# Fitting a Nanobody to an NTF2 Family Protein

The target is a nuclear transport factor 2 (NTF2) family protein from Parvularculaceae, possibly one domain of a longer chain. Its binding site spans a helical surface, the edge of a strand and nearby loops.

Target sequence: MPDAFTEILEALKRYYDGLYYGDAVLLESVFHPGAVYHTASGEKPLTYDMPAYMDVVRKRTAPAALGDAYGYDVESVRFAGADTAFAVLTCALMGKRFTDFLSFTRIRGEWRIAAKVFHYDLIEKES

Starting nanobody: QVQLQESGGGLVQAGGSLRLSCAASGQISSILFMGWFRQAPGKEREFVALISIRYGDTYYADSVQGRFTISRDNAETTVYLQMNSLKPEDTAVYYCAAYGLSRDRDVPANFYWGQGTQVTVSS

Predicted structure:
């Protein structure tokens, strides 16, 4: 238990780096293969399984290549027992400010995201 | 580069209290969390407490929950550990720690460490 918090922080960094650099291999390594991706922030709700989500990441221009500033915040981390955690991460990528609700499970000593449910607001450019 | 300056360690009898302080300086805008780990003789360094610098949420090891309180001074990027109801088992070197952002994909954690301050609890 004492090291679980630091393990979640490390997983969150890999998650963010996967997104920022468009590194689908790194990003996929942080997710459970059966994880859910879901948001209601667009015109219609969007759901992906992991293959579909990784395909989107591979095909788009990475935030790093767009010149997005590197950075995220970790708003909170909660634990339920030894093998369940919930993290709130915020970041600004691709003209959006994301608030990610990330549910984790620990299986055979490895923390992986089991669900990503998120909201975003559009960021208005300065003229 | 972040520098951490600890103070407040010492010798105290069981049941007593101590307060540790840690001030951060340097490139402090990248720091997400600050707090303490400890290392007793012959043991591995273990987590004690962390606080989110921006949001103020606190996290404690089970062994100190309810006895230790971590807090922050928003204006000076300083964190405090109030240690009450101290036990001989709390004897250790206490290290201030800060976790910050790193652009390097090969760095799985980016903790900065203080030099440590000795806390000794006599029975």
């Amino acid at each position: 238990m004492p090291d679980a918090f630091t393990e979640i922080l490390e997983a969150l960094k890999r998650y963010y780096d996967g997104l920022y650099y468009g590194d689908a291999v790194l990003l996929e390594s942080v997710f459970h293969p059966g994880a859910v991706y879901h948001t209601a922030s667009g015109e219609k709700p969007l759901t992906y399984d992991m293959p579909a989500y990784m395909d989107v990441v591979r095909k788009r221009t990475a935030p790093a290549a767009l010149g997005d500033a590197y950075g995220y915040d970790v708003e909170s981390v909660r634990f339920a027992g030894a093998d369940t955690a919930f993290a709130v991460l915020t970041c600004a990528l691709m003209g959006k400010r994301f608030t990610d609700f990330l549910s984790f499970t620990r299986i055979r000593g490895e923390w992986r995201i089991a669900a990503k449910v998120f909201h975003y607001d559009l960021i208005e450019k300065e003229s | 580069q972040v520098q951490l300056q600890e103070s407040g360690g010492g010798l105290v009898q069981a049941g007593g209290s101590l307060r540790l302080s840690c001030a951060a300086s340097g490139q402090i805008s990248s720091i997400l969390f600050m707090g303490w780990f400890r290392q007793a003789p012959g043991k591995e360094r273990e987590f004690v407490a962390l606080i989110s610098i921006r949001y103020g949420d606190t996290y404690y090891a089970d062994s100190v929950q309810g006895r230790f309180t971590i807090s922050r001074d928003n204006a000076e990027t300083t964190v405090y550990l109030q240690m009450n109801s101290l036990k001989p088992e709390d004897t250790a070197v206490y290290y201030c720690a800060a976790y910050g952002l790193s652009r390097d994909r090969d760095v799985p954690a980016n903790f900065y460490w203080g030099q440590g301050t000795q806390v000794t609890v006599s029975s």

Every structure here is a computer model, and every outcome is a prediction drawn from it, not a measurement. Numbering runs sequentially along each chain, without an antibody numbering scheme. Each candidate edits the parent, meaning the best binder so far, and is compared with it.

## The CDR2 salt bridge and the CDR3 backbone

Problem: Binder L50 rests against target F5, and binder R54 forms a salt bridge with target D73. Does L50V+R54Y gain or lose predicted affinity?

Solution: It loses a great deal in the prediction, and the parent stays. No reliable pose emerges. Valine shortens a hydrophobic contact and tyrosine removes a charge pair, so either could be responsible.

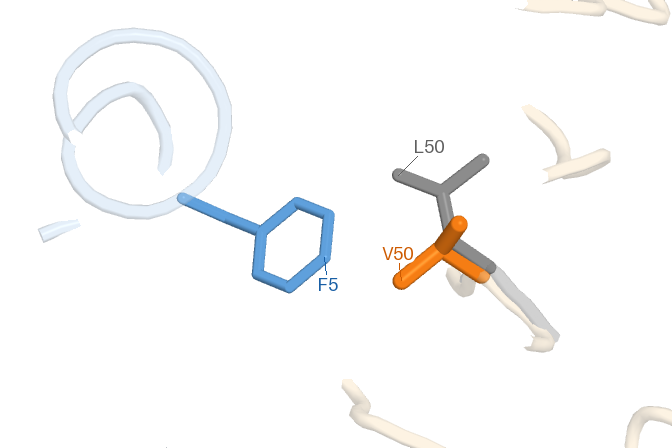
L50V near target F5, with the candidate overlaid on the parent's pose, the old side chain gray, the new one orange and target residues blue. The close-ups each come from a single predicted structure, whose polar contacts are dashed; some don't hold up in repeat predictions, and the text doesn't count them.

Problem: Binder R54 pairs with target D73, while the backbone of binder S102 hydrogen-bonds to target K13 and Y70. Is R54H+S102Y expected to increase affinity?

Solution: No, a large decrease is expected, and the model again cannot place the binder with confidence. Both candidates so far remove R54, which hints that its charge matters, but tyrosine could also crowd CDR3.

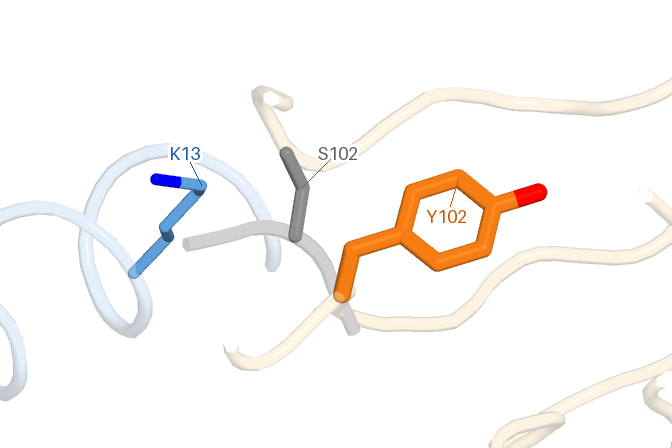
S102Y near target K13, with the candidate overlaid on the parent's pose.

Problem: Binder S102 still reaches target K13 and Y70 through its backbone. Would S102N alone be preferred over the parent?

Solution: Yes, it is predicted to bind far better and becomes the parent. N102 keeps the same hydrogen bonds, and the backbone of binder V107 gains one to target K13. Asparagine may favor a suitable loop shape, though the contacts at 102 do not explain the gain.

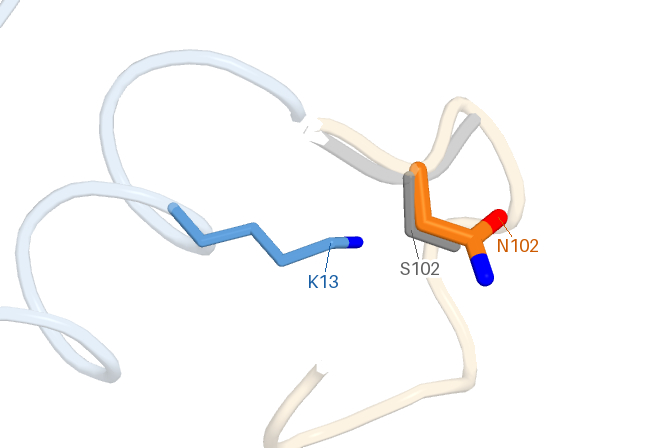
S102N beside target K13.

## CDR3 and the helical surface

Problem: Binder Y99 lies against target L9. Binder R103 hydrogen-bonds to target Y20, bonds through its backbone to Y21 and leans on Y70. Would Y99W+R103T strengthen the modeled grip?

Solution: No, the predicted grip is much weaker, and the edits are dropped. Without a dependable pose, there are no contacts to show which edit is costly.

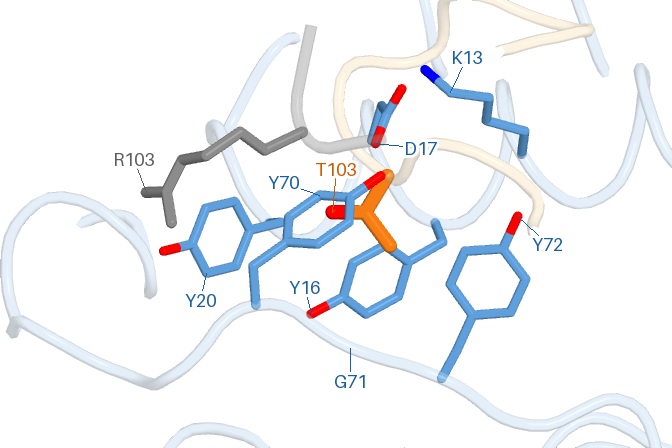
R103T among target residues including D17, Y20 and Y70, with the candidate overlaid on the parent's pose.

Problem: Binder D57 grazes target E75 and S76, T58 has no lasting contact, and Y99 touches target L9. Does D57N+T58A+Y99W gain or lose predicted affinity?

Solution: It gains in the prediction, and all three edits carry forward. N57 hydrogen-bonds to the backbone of target E75, A58 stays clear, and W99 covers target L9, E10 and K13. A neutral amide plausibly suits the acidic strand, while the larger ring covers more helix. Their separate contributions are unknown.

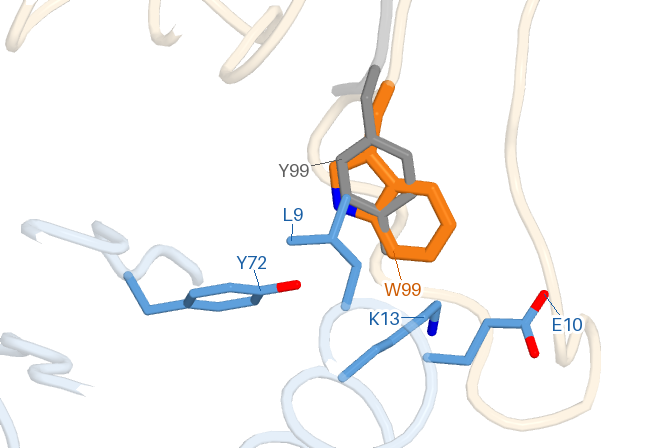
Y99W with target L9, E10, K13 and Y72.

Problem: Binder R103 still engages target Y20, Y21 and Y70. Is R103T by itself expected to increase affinity?

Solution: No, a steep drop is expected, so R103 stays. T103 only brushes target Y70, and the binder shifts. Binder L32, F47 and D104 lose their respective contacts with target Y72, D3 and K13. Threonine seems to unseat this part of CDR3, which could also explain the result for Y99W+R103T.

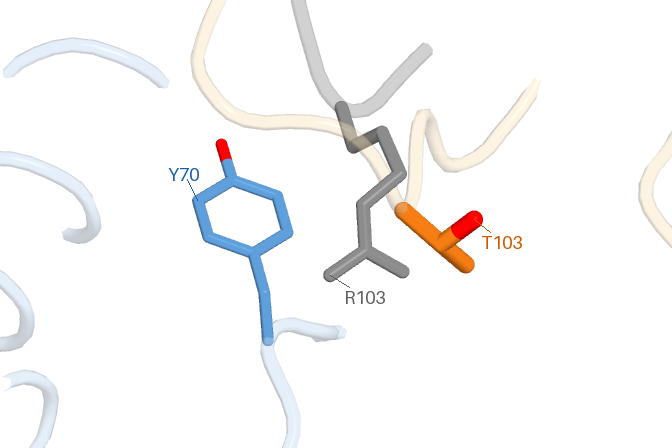
R103T near target Y70, with the parent overlaid on the candidate's pose.

Problem: Binder L32 touches target Y72, Y55 lies across target D73, V74 and E75, and W99 covers target L9, E10 and K13. Would L32M+Y55K+W99N be preferred over the parent?

Solution: No, the parent is predicted to bind better. M32 keeps its contact and K55 forms a salt bridge with target E75, but N99 hardly reaches target L9, and binder F111 loses target T6. The new charge pair probably cannot repay the surface given up by two aromatic rings.

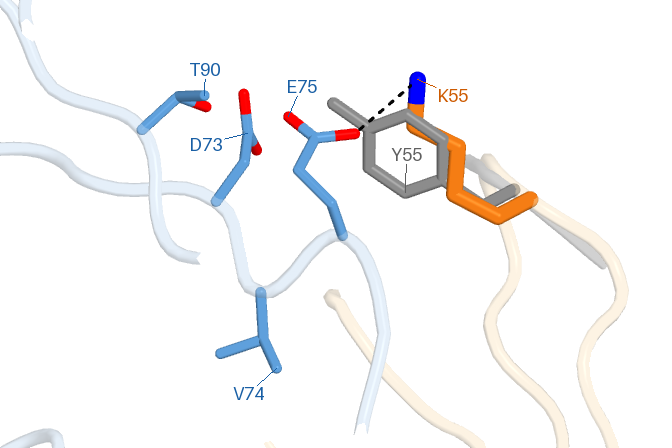
Y55K with target D73, V74, E75 and T90.

Problem: Binder P108 skims target E10 and K13, and binder F111 sits against target T6. Would P108K+F111W strengthen the modeled grip?

Solution: Yes, binding is predicted to strengthen, making this the parent. W111 keeps target T6 and adds a hydrogen bond to E10, which phenylalanine cannot donate. Binder F47 gains contact with target T6, and binder V107 with target E10 and K13. K108 has no persistent partner, but removing proline may help the loop settle, so the credit cannot be divided.

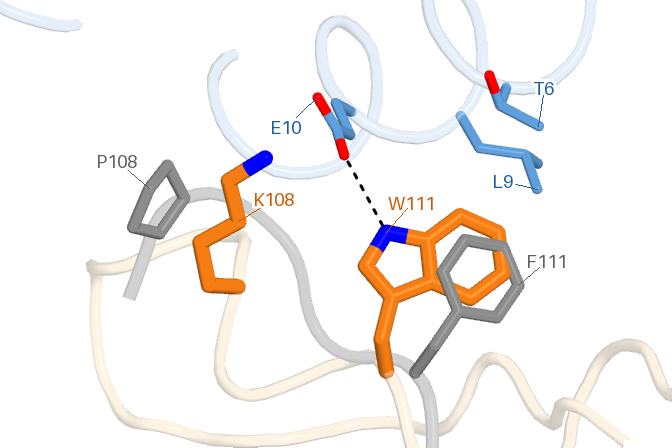
P108K+F111W with target T6, L9 and E10.

Problem: Binder L50 touches target F5, V107 nestles against target E10, K13 and R14, and N110 hydrogen-bonds to target K13. Does L50F+V107Y+N110E gain or lose predicted affinity?

Solution: It loses heavily in the prediction and is set aside. The pose moves: F50 still meets target F5, Y107 lies against Y70 with a backbone bond to K13, and E110 finds no stable partner. Other contacts reshuffle, with binder L32 leaving target Y72 and W99 leaving E10. The added bulk may displace the binder, and the possible charge pair with K13 does not form.

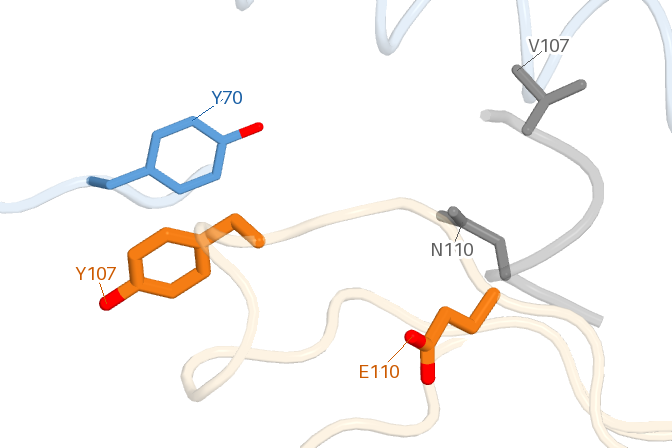
V107Y+N110E near target Y70, with the parent overlaid on the candidate's pose.

## The strand edge and the loop before it

Problem: Binder L32 rests on target Y72. Binder Y59 contacts target F5 and V77 and hydrogen-bonds to the V77 backbone. Is L32K+Y59L expected to increase affinity?

Solution: No, a large decrease is expected, and the parent stands. K32 trades target Y72 for a salt bridge with D73, and L59 keeps only F5. Despite new contacts from binder W99 and K108, the hold on the strand loosens, as binder Y55 leaves target V74 and N57 loses its bond to E75. Leucine lacks tyrosine's reach and hydroxyl, a likely part of the cost.

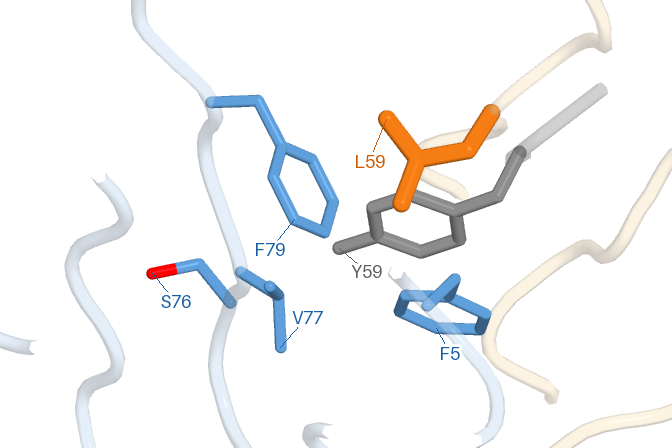
Y59L with target F5, S76, V77 and F79.

Problem: Binder Y59 bridges target F5 and V77, while binder L101 lies along target Y70, G71 and Y72. Would Y59D+L101E be preferred over the parent?

Solution: No, the prediction favors the parent. D59 touches only target F5, and binder N57 again loses its bond. E101 keeps target G71 and hydrogen-bonds to the Y72 backbone, but no longer packs against either tyrosine. The lost strand bonds and packing probably outweigh that gain.

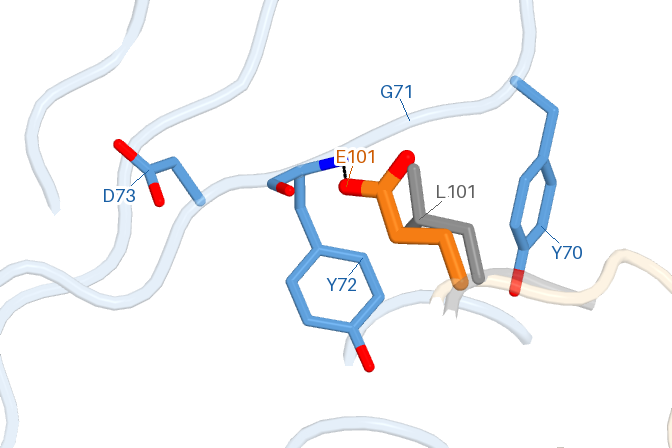
L101E with target Y70, G71, Y72 and D73.

Problem: Binder Y59 still holds target F5 and V77, and L101 the target's Y70 to Y72 stretch. Would Y59S+L101T strengthen the modeled grip?

Solution: No, the predicted grip weakens, and the parent remains. S59 retains only target F5, and T101 only Y72. Serine's hydroxyl appears too close to its own backbone to replace tyrosine's. Every replacement of Y59 has also come with loss of the N57 bond, suggesting that these binder residues hold the strand together.

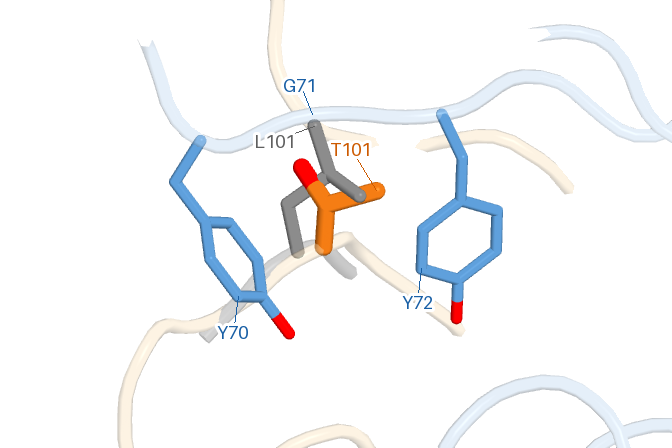
L101T with target Y70, G71 and Y72.

Problem: Binder F33 contacts target F5, L9 and V74. Binder Y55 spans target D73 to E75, and L101 spans Y70 to Y72. Does F33S+Y55L+L101I gain or lose predicted affinity?

Solution: It loses by a wide predicted margin and is discarded. S33 has no lasting contact, L55 keeps only target E75, and I101 keeps both tyrosines. Binder R54 gains a salt bridge with target E75, but N57 loses its bond. Uncovering the hydrophobic patch beneath F33 is a likely cause, though that edit is not isolated.

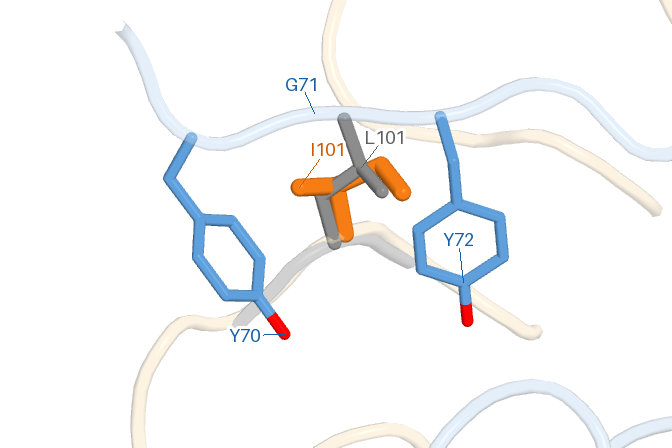
L101I with target Y70, G71 and Y72.

## Position 55 and the CDR3 tip

Problem: Binder Y55 covers target D73, V74 and E75, and the N102 backbone bonds to target K13 and Y70. Is Y55H+N102S expected to increase affinity?

Solution: No, little change is expected, so the parent stays. H55 touches target D73 and E75 and hydrogen-bonds to D73, while S102 keeps the backbone bonds. This is surprising given the earlier gain from S102N. Histidine may offset a loss, or the edits accepted since then may make asparagine less important.

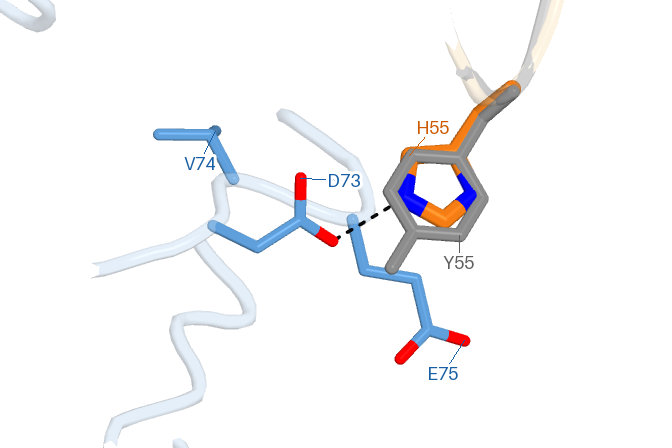
Y55H with target D73, V74 and E75.

Problem: Binder Y55 lies on target D73 to E75, and binder R103 engages target Y20, Y21 and Y70. Would Y55F+R103D be preferred over the parent?

Solution: No, neither is predicted to bind clearly better, and the parent is kept. F55 preserves the packing, so the hydroxyl looks dispensable. D103 loses target Y20 but keeps Y70 and the backbone bond to Y21, suggesting that these matter more than a positive charge.

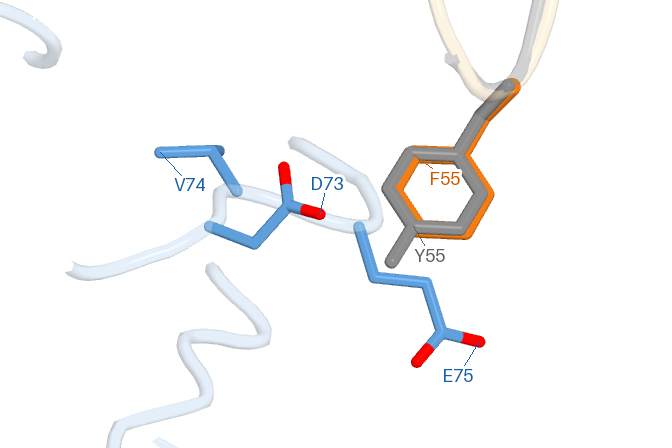
Y55F with target D73, V74 and E75.

Problem: Binder R103 contacts target Y20, Y21 and Y70. Binder R105 lies against target D17 and Y21 and forms a salt bridge with D23. Would R103I+R105V strengthen the modeled grip?

Solution: No, predicted binding stays roughly level, and the parent is unchanged. I103 keeps target Y70 and the Y21 bond, while V105 keeps the packing without the salt bridge. Isoleucine is branched like threonine, so branching alone cannot explain the R103T result, which also arose in an earlier parent.

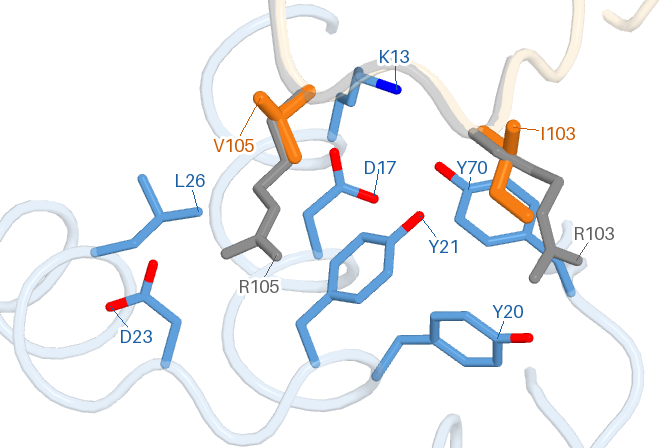
R103I+R105V among target residues including D17, Y20, Y21, D23 and Y70.

## The whole interface

The best design carries D57N+T58A+Y99W+S102N+P108K+F111W. It is predicted to bind far better than the starting nanobody, with a confidently modeled interface.

Final nanobody: QVQLQESGGGLVQAGGSLRLSCAASGQISSILFMGWFRQAPGKEREFVALISIRYGNAYYADSVQGRFTISRDNAETTVYLQMNSLKPEDTAVYYCAAWGLNRDRDVKANWYWGQGTQVTVSS

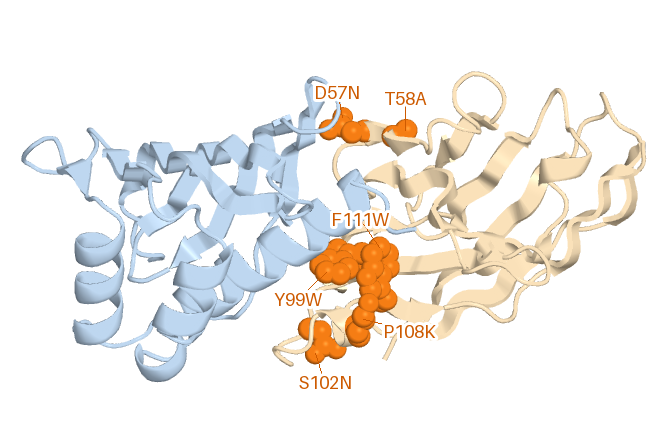
The final complex, with the target pale blue, the binder pale orange and side chains that differ from the start as orange spheres.

Most edits come in groups, so the lessons for single positions are inferences. Over the target's helix, the predictions favor large aromatics: binder F33 on target F5, L9 and V74, W99 across L9, E10 and K13, and W111 on T6 with a hydrogen bond to E10. Leucines at binder 32 and 101 suit the target's tyrosine-bearing loop.

Along the strand, the predictions favor R54 opposite target D73, a ring at binder 55, and N57 and Y59 bonded to the target backbone. At the CDR3 tip, backbone bonds to target K13, Y21 and Y70 seem to count more than charge. Asparagine is the supported choice at binder 102, while 103 and 105 allow some variety.

The predictions argue against threonine at binder 103, shrinking F33, Y59 or W99, adding bulk at 50 and 107 together, and giving up broad packing for a lone salt bridge.